# A helical minibinder against a bacterial DUF3788 protein

The starting design is a 70-residue minibinder with three helices. It lays its third helix across a β-sheet of the target, a bacterial DUF3788 domain-containing protein.

Target sequence: MTEETSESPSRLLNPEPPSEAIVSAWLGKQAYSYWQRLGQWIDEHYPDVFNPEWLYGGKKHGWSLRYKKSKSFCTFVPEKNRFLLVIVFGKSEREKVDALQPNLSKPTQSAYDAAPTYTDGKWLLLEINSLSILKDVELLLSAKRKPKSVRSVF

Starting design: QKSLREVVLEKAERVKKYPFRTKEVEEFLEEVYDFVLDNPDDEDDSDIIFLYLRDLQYWLDKLEEKEEQQ

Predicted starting complex, target first:
């Protein structure tokens, strides 16, 4: 809602790529649990596809963790006590997302509708702060790339 | 329709016009221009460039508030 508070985004500014311990402490318990869950979900459904890499945006911007193959899949952004996710949708991917919109929760639908579109794609920024939103993200990422069926039996 | 890079530069220029920017804002602007201008064809920087929009809007709002107080 209001984030209200128009505070400057608080990013990890360490001079070296952050360890998991640093990320855990920065995000806090709840946000880090969603970070771990999504990372595990990606590893399970896209085995051997991505090599996530830490991107450094400078001394004032800090670090983010990008999942990429030939194109960006998503980027994990650790802010103090907040896990943010960036997803870019190209034209064909937007058509797939439009078809699945009724399956998304209302907060995610609103964020997607409001996400700006540039010539480079539609840029969604979403805070991952509930299991409901995490499920929405799994659907959105599945529309970008078909997941492998992992231990899904029956 | 504008590219992400064009929008970021336009917003950075708006922030740059405030003569009373703090050192923190100036250092941030330097980082923005470095990323946007140094590698204009580097798609790997796009996620960072997109996130700069949020940072730039925050600083623009703060500078506009200060201007109104003067």
């Amino acid at each position: 809602m209001t984030e209200e508070t128009s505070e400057s985004p608080s990013r990890l500014l360490n001079p070296e790529p952050p360890s998991e311990a640093i990320v855990s402490a920065w995000l806090g318990k709840q946000a880090y649990s969603y970070w771990q869950r999504l990372g595990q979900w990606i590893d399970e459904h896209y085995p051997d596809v991505f090599n996530p890499e830490w991107l450094y945006g400078g001394k004032k911007h800090g670090w983010s963790l990008r999942y990429k193959k030939s194109k960006s899949f998503c980027t994990f952004v650790p802010e103090k006590n907040r896990f943010l996710l960036v997803i870019v949708f190209g034209k064909s991917e937007r058509e797939k997302v439009d078809a699945l919109q009724p399956n998304l929760s209302k907060p995610t639908q609103s964020a997607y509708d409001a996400a700006p579109t540039y010539t480079d794609g539609k840029w969604l920024l979403l805070e991952i702060n509930s299991l409901s939103i995490l499920k929405d993200v799994e659907l959105l990422l599945s529309a970008k790339r078909k997941p492998k069926s992992v231990r899904s039996v029956f | 329709q504008k590219s992400l890079r064009e929008v970021v530069l336009e917003k950075a220029e708006r922030v740059k016009k405030y003569p009373f920017r703090t050192k923190e804002v100036e250092e941030f602007l330097e980082e923005v221009y470095d990323f946007v201008l140094d590698n204009p064809d580097d798609e790997d920087d796009s996620d960072i460039i997109f996130l700069y929009l949020r940072d730039l809007q925050y600083w623009l709002d703060k500078l506009e508030e200060k201007e109104e107080q003067q």

On that helix, binder Phe50 rests against target Val86, Trp123 and Leu125, while binder Asp47 hydrogen-bonds to target Ser72 and Thr75. Just before the helix, binder Asp44 forms salt bridges with target Arg66 and Lys68. The binder's second helix meets the target loop around Lys60, and its N-terminal segment lies along the loop carrying target Tyr118.

All structures and binding outcomes described here are computed rather than measured. Each variant is built on the best design so far, called the current lead, and compared with it.

## 1. Y52M

Y52M, in the binder's third helix, is favored by the calculation. Tyr52 lies against target His61 and hydrogen-bonds to the backbone of target Gly57. Met52 keeps the histidine contact but gives up the hydrogen bond, and binder Leu53 slips away from target Tyr118. These losses do not explain the gain, though a flexible side chain may fit beside the loop more easily than a rigid ring. This variant becomes the current lead.

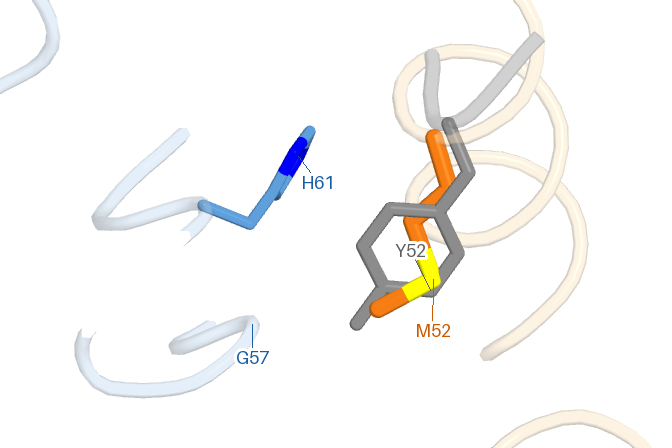
Y52M beside target Gly57 and His61, with the old side chain in gray, the new one in orange and target residues in blue. Here and below, any dashes link polar atoms that lie close in one sampled model; the description keeps to bonds found in a majority of the models.

## 2. E31M and L53F

Together, E31M and L53F are expected to reduce affinity sharply. In the lead, Glu31 on the second helix hydrogen-bonds to the backbone of target Lys59 and Lys60, while Leu53 only grazes target Tyr118. The variant cannot be placed reliably on the target. Lost hydrogen bonding or crowding by the new ring could contribute, but the two effects cannot be separated. Neither replacement is kept.

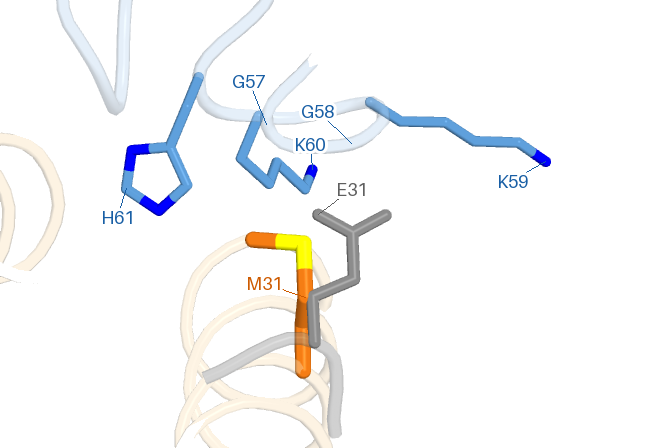
E31M and the target loop from Gly57 to His61.

## 3. D47E

D47E leaves predicted affinity essentially unchanged. The longer acid keeps the hydrogen bond to target Ser72, loses the one to Thr75, and reaches target Trp123 and Arg66, forming a salt bridge with the arginine. Elsewhere, binder Phe35 leaves target Gly57. The gains and losses appear to balance, and the lead retains Asp47.

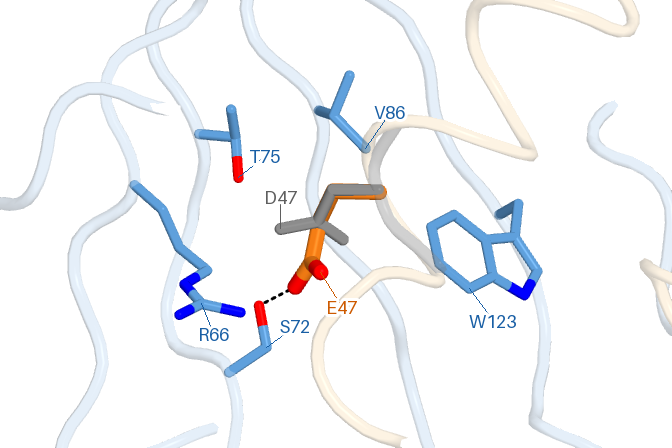
D47E among target Arg66, Ser72, Thr75 and Trp123.

## 4. D44E, F50V and M52T

The combination of D44E, F50V and M52T is strongly disfavored by the calculation. It alters the binder's salt bridges to target Arg66 and Lys68, its aromatic contact with the sheet, and its contact with target His61 all at once. No dependable bound arrangement emerges. Valine and threonine are shorter than the residues they replace and less suited to a helix, which may matter, but no single replacement can be blamed. The lead stays as it is.

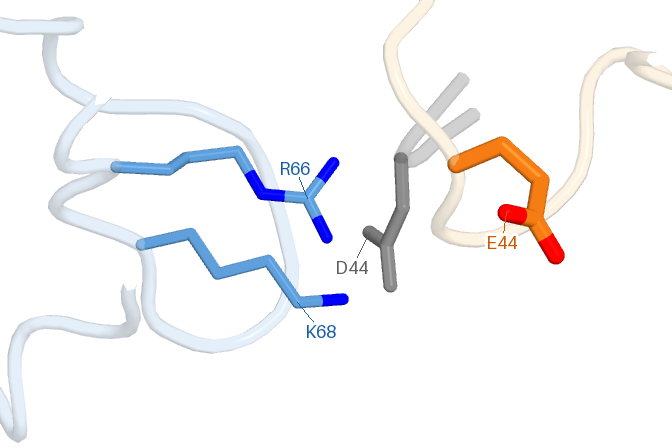
D44E with target Arg66 and Lys68.

## 5. D44E and D47L

Pairing D44E with D47L is expected to reduce affinity. Glu44 lies against target Leu55 instead of pairing with Arg66 and Lys68. Leu47 touches target Leu55, Thr75 and Val86, but its side chain cannot make the aspartate's hydrogen bonds. The second helix also loosens, with binder Glu27 losing its salt bridge to target Lys60. The added nonpolar contact apparently fails to repay the polar losses, and both replacements are dropped.

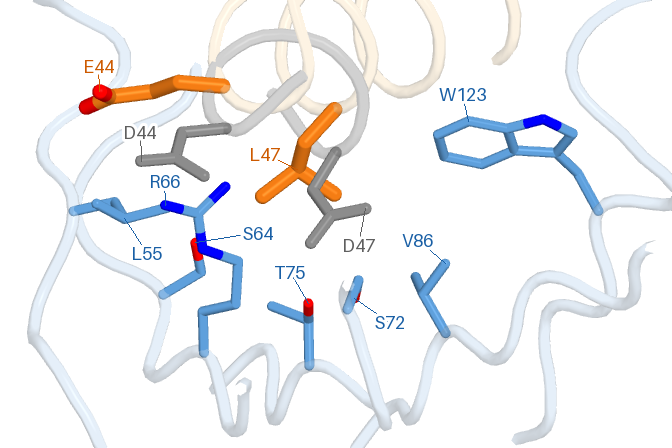
D47L and D44E near target Leu55, Arg66, Ser72, Thr75 and Val86.

## 6. S46D

The calculation is indifferent to S46D, near the start of the third helix. Serine and aspartate both lie against target Trp123, and the new charge finds no partner. Binder Gln1 loses a hydrogen bond to the backbone of target Thr117, with no evident net cost. Ser46 stays.

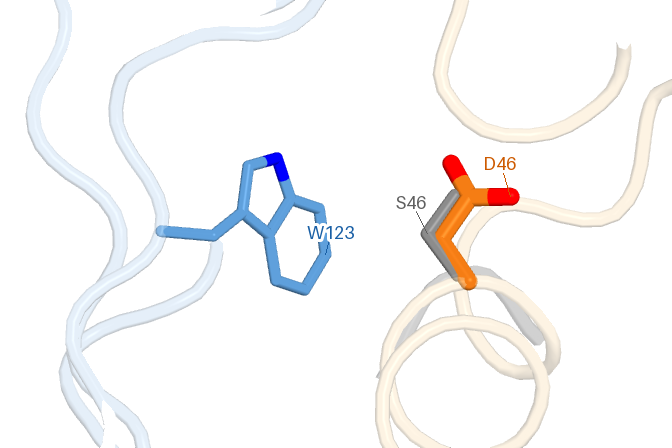
S46D next to target Trp123.

## 7. F50M

Predicted affinity falls with F50M. The phenylalanine ring spans target Val86, Trp123 and Leu125, whereas methionine reaches only the tryptophan. A new contact between binder Asp47 and target Thr75 does not make up the difference. Since this replacement is made alone, it suggests that the hydrophobic patch needs the breadth of a ring, and that being nonpolar is not enough. The lead keeps Phe50.

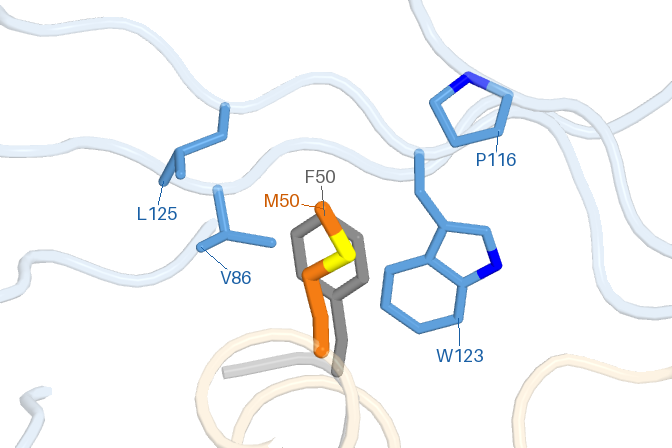
F50M over target Val86, Trp123 and Leu125.

## 8. V7A and D42E

V7A with D42E is expected to enhance affinity. In the first helix, Ala7 touches target Tyr118 as valine does, and binder loop position 42 has no lasting target contact with either acid. Some interactions disappear, including the hydrogen bond from binder Asp47 to target Ser72, so the contacts do not account for the improvement. Alanine's preference for helices is one possible contributor. Both replacements pass into the current lead.

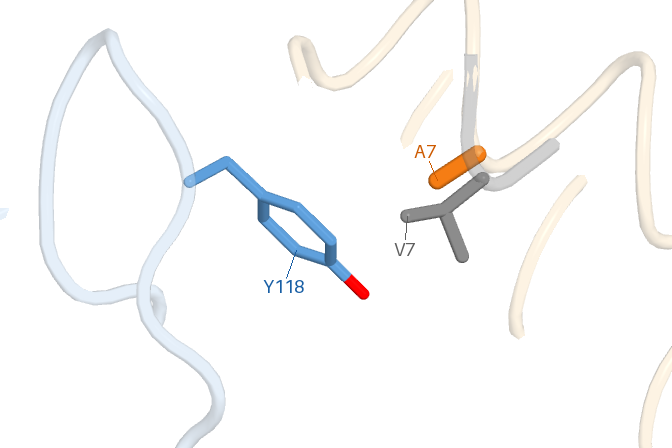
V7A against target Tyr118.

## 9. E31F and D47Q

A variant carrying E31F and D47Q is disfavored by the calculation. Phe31 still lies against target Gly58, Lys60 and His61, but without the glutamate's hydrogen bonds to that loop. Gln47 hydrogen-bonds to target Ser72 and Thr75 and touches Leu55 and Trp123. Nearby, binder Met52 loses target His61 and binder Ile48 shifts from target Leu55 to His61. The bulky ring may disturb the fit, or the loss of two negative charges may matter near this basic surface. Neither replacement is adopted.

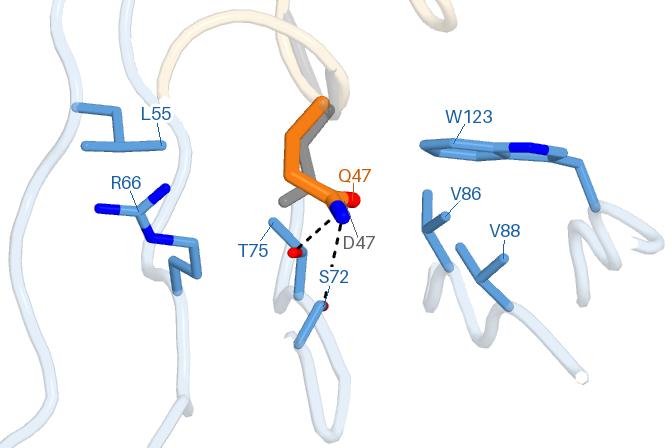
D47Q with target Leu55, Ser72, Thr75 and Trp123.

## 10. Q1M and D47E

Q1M and D47E together are favored by the calculation. Met1 extends the binder's N-terminal contact from target Tyr118 and Thr119 to include Thr117. Glu47 trades target Thr75 for a salt bridge with Arg66, a hydrogen bond to Ser72 and contact with Trp123, while binder Tyr58 loses a hydrogen bond to the backbone of target Ser8. D47E alone is neutral in variant 3, so the gain may come from methionine, from the pairing or from the changed lead. Both are carried forward.

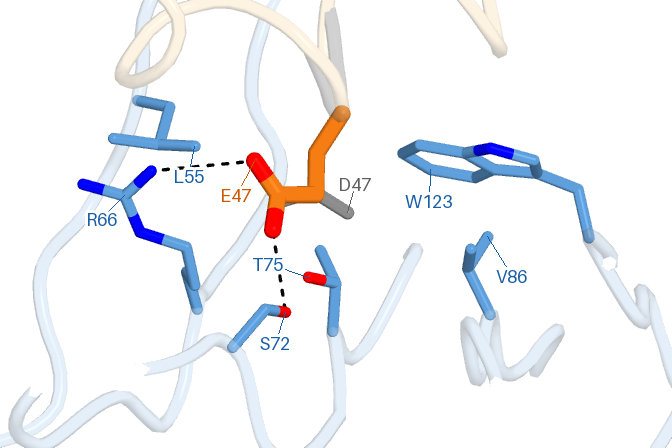
D47E with target Arg66, Ser72, Thr75 and Trp123.

## 11. E31I

E31I makes little difference to predicted affinity. Isoleucine gives up the glutamate's hydrogen bonds to the target loop but lies against Lys59, Lys60 and His61, and binder Asp55 picks up a hydrogen bond to that histidine. The glutamate's bonds therefore seem dispensable in this lead, which cautions against blaming their loss alone for variants 2 and 9. Glu31 remains.

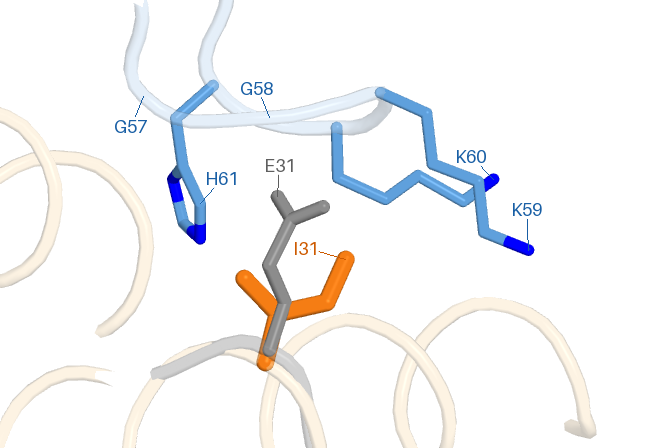
E31I along target Gly58, Lys59, Lys60 and His61.

## 12. S3T and R54K

With S3T and R54K, the calculation shows no clear preference. Thr3 settles against target Thr119, which serine only brushes. Lys54 preserves the arginine's contact with target Leu125 and forms a salt bridge with Glu79, but also comes close to the positive charges of target Arg11 and Arg82. Attraction and repulsion may offset each other, and the lead is unchanged.

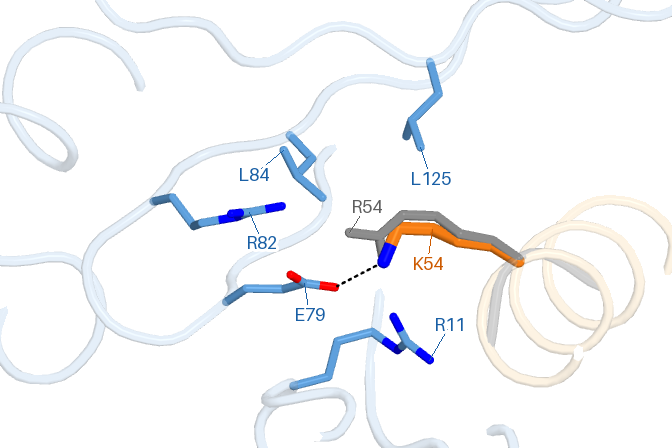
R54K among target Arg11, Glu79, Arg82 and Leu125.

## 13. L4Y and F50L

A large drop in affinity is expected from L4Y combined with F50L. Tyr4 stays on target Tyr118 but touches Asp120 in place of Trp123. Leu50 retains only target Trp123, leaving Val86 and Leu125, just as methionine does in variant 7. Both changes thin the hydrophobic cluster around the tryptophan, a plausible cause of the drop, although their shares are unknown. The lead keeps Leu4 and Phe50.

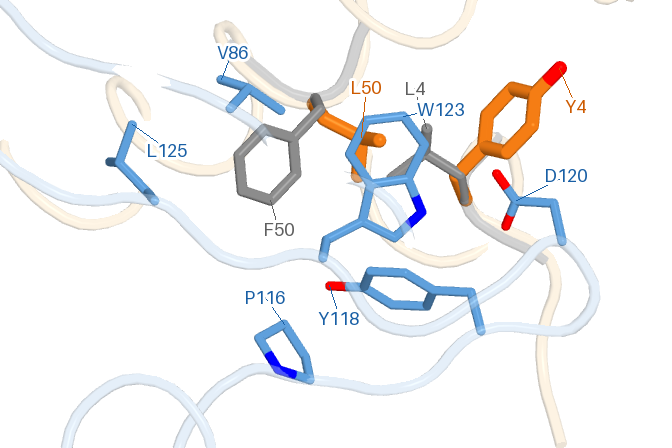
L4Y and F50L around target Val86, Tyr118, Asp120, Trp123 and Leu125.

## 14. I48M

I48M, in the third helix, is neither favored nor disfavored. Methionine keeps the isoleucine's contacts with target Leu55 and Gly57 and adds Tyr56, while binder Met52 also reaches Gly57. This strand seems to accept either nonpolar side chain without rewarding the extra reach, so Ile48 is retained.

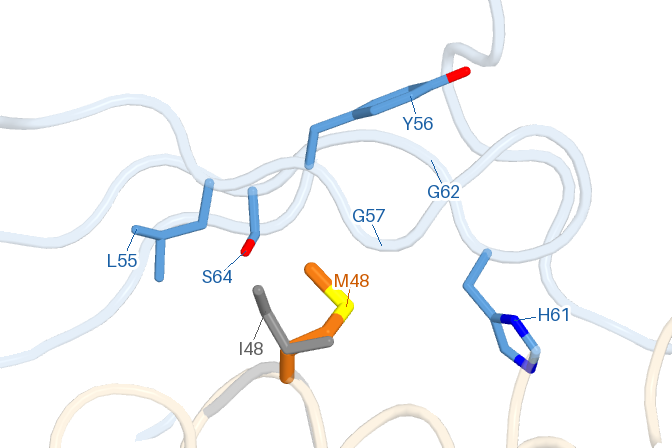
I48M against target Leu55, Tyr56 and Gly57.

## 15. F28W

Predicted affinity holds steady with F28W in the second helix. Tryptophan lies against target Lys60 and His61, as phenylalanine does, and also reaches target Pro9. There is evidently room for a larger ring, but no clear benefit from it. The replacement is not kept.

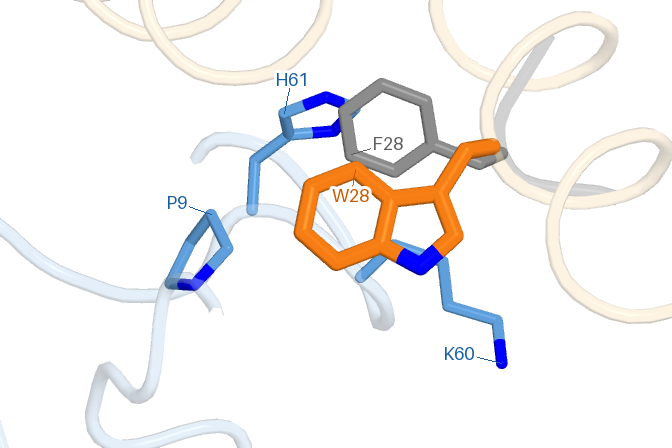
F28W near target Pro9, Lys60 and His61.

## 16. F35V

F35V, also in the second helix, is effectively neutral in the calculation. Phenylalanine only skims target Tyr56, and valine only skims Gly57. Around target His61, binder Glu31 loses contact with the side chain, while binder Leu51 gains a contact and Asp55 a hydrogen bond. Position 35 appears peripheral to the interface, and the lead keeps its phenylalanine.

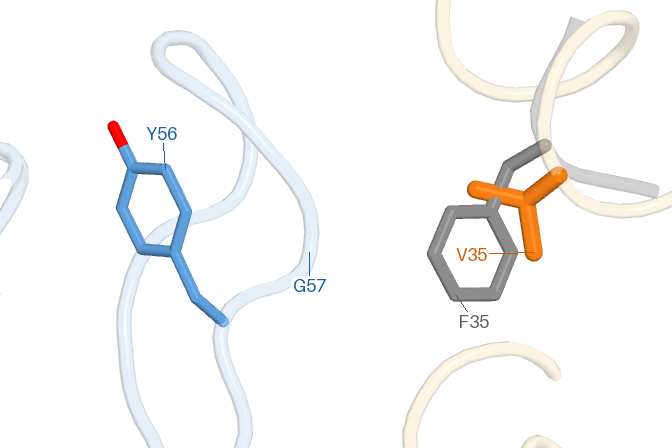
F35V beside target Tyr56 and Gly57.

## 17. S3T, F28S and K66E

The set of S3T, F28S and K66E is expected to enhance affinity. Thr3 again rests on target Thr119. Ser28 exchanges the ring's contacts with target Lys60 and His61 for a hydrogen bond to His61, and binder Ile48 leaves target Gly57. Binder position 66, late in the third helix, stays clear of the target, although its charge reversal could suit the basic site from a distance. None of the three is tested alone, so the credit is shared. All enter the current lead.

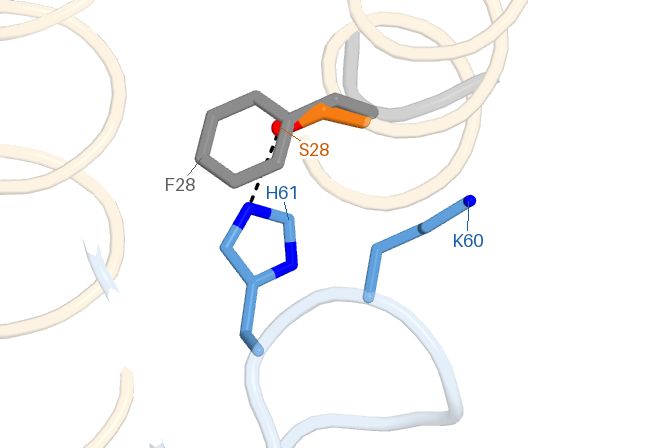
F28S with target Lys60 and His61.

## The final design and what the target wants

Variant 17 is the best design overall. It carries Q1M, S3T, V7A, F28S, D42E, D47E, Y52M and K66E, has a confidently predicted interface, and is strongly favored over the start by the calculation.

Final design: MKTLREAVLEKAERVKKYPFRTKEVEESLEEVYDFVLDNPDEEDDSEIIFLMLRDLQYWLDKLEEEEEQQ

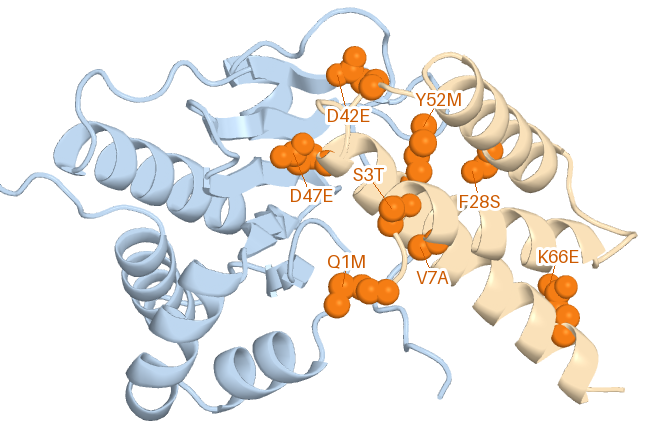
The final complex, with the target in pale blue, the binder in pale orange and side chains that differ from the start as orange spheres.

The predictions most clearly favor phenylalanine at binder position 50, covering target Val86, Trp123 and Leu125. Every variant with a nonaromatic residue there fares worse. Binder Leu4 adjoins this cluster, and the best design lines the neighboring target loop, Thr117 to Thr119, with Met1, Thr3 and Ala7.

Beside target Arg66 and Lys68, the favored designs have Asp44 and an acid at binder position 47, either aspartate or glutamate. Glutamate at 44 and leucine or glutamine at 47 appear only in disfavored combinations, so they are best avoided, though their individual effects are unresolved. Binder Glu27, Arg54 and Asp55 supply further salt bridges, to target Lys60, Glu79 and Arg11 respectively.

Around target His61, the calculation prefers methionine to tyrosine at binder position 52, accepts glutamate or isoleucine at 31, and favors a design with serine at 28. Larger or longer side chains at 28 and 48 bring no predicted benefit. Overall, the predictions favor a fully covered hydrophobic patch with acids facing the nearby basic residues, and disfavor giving up either for nonpolar contact elsewhere.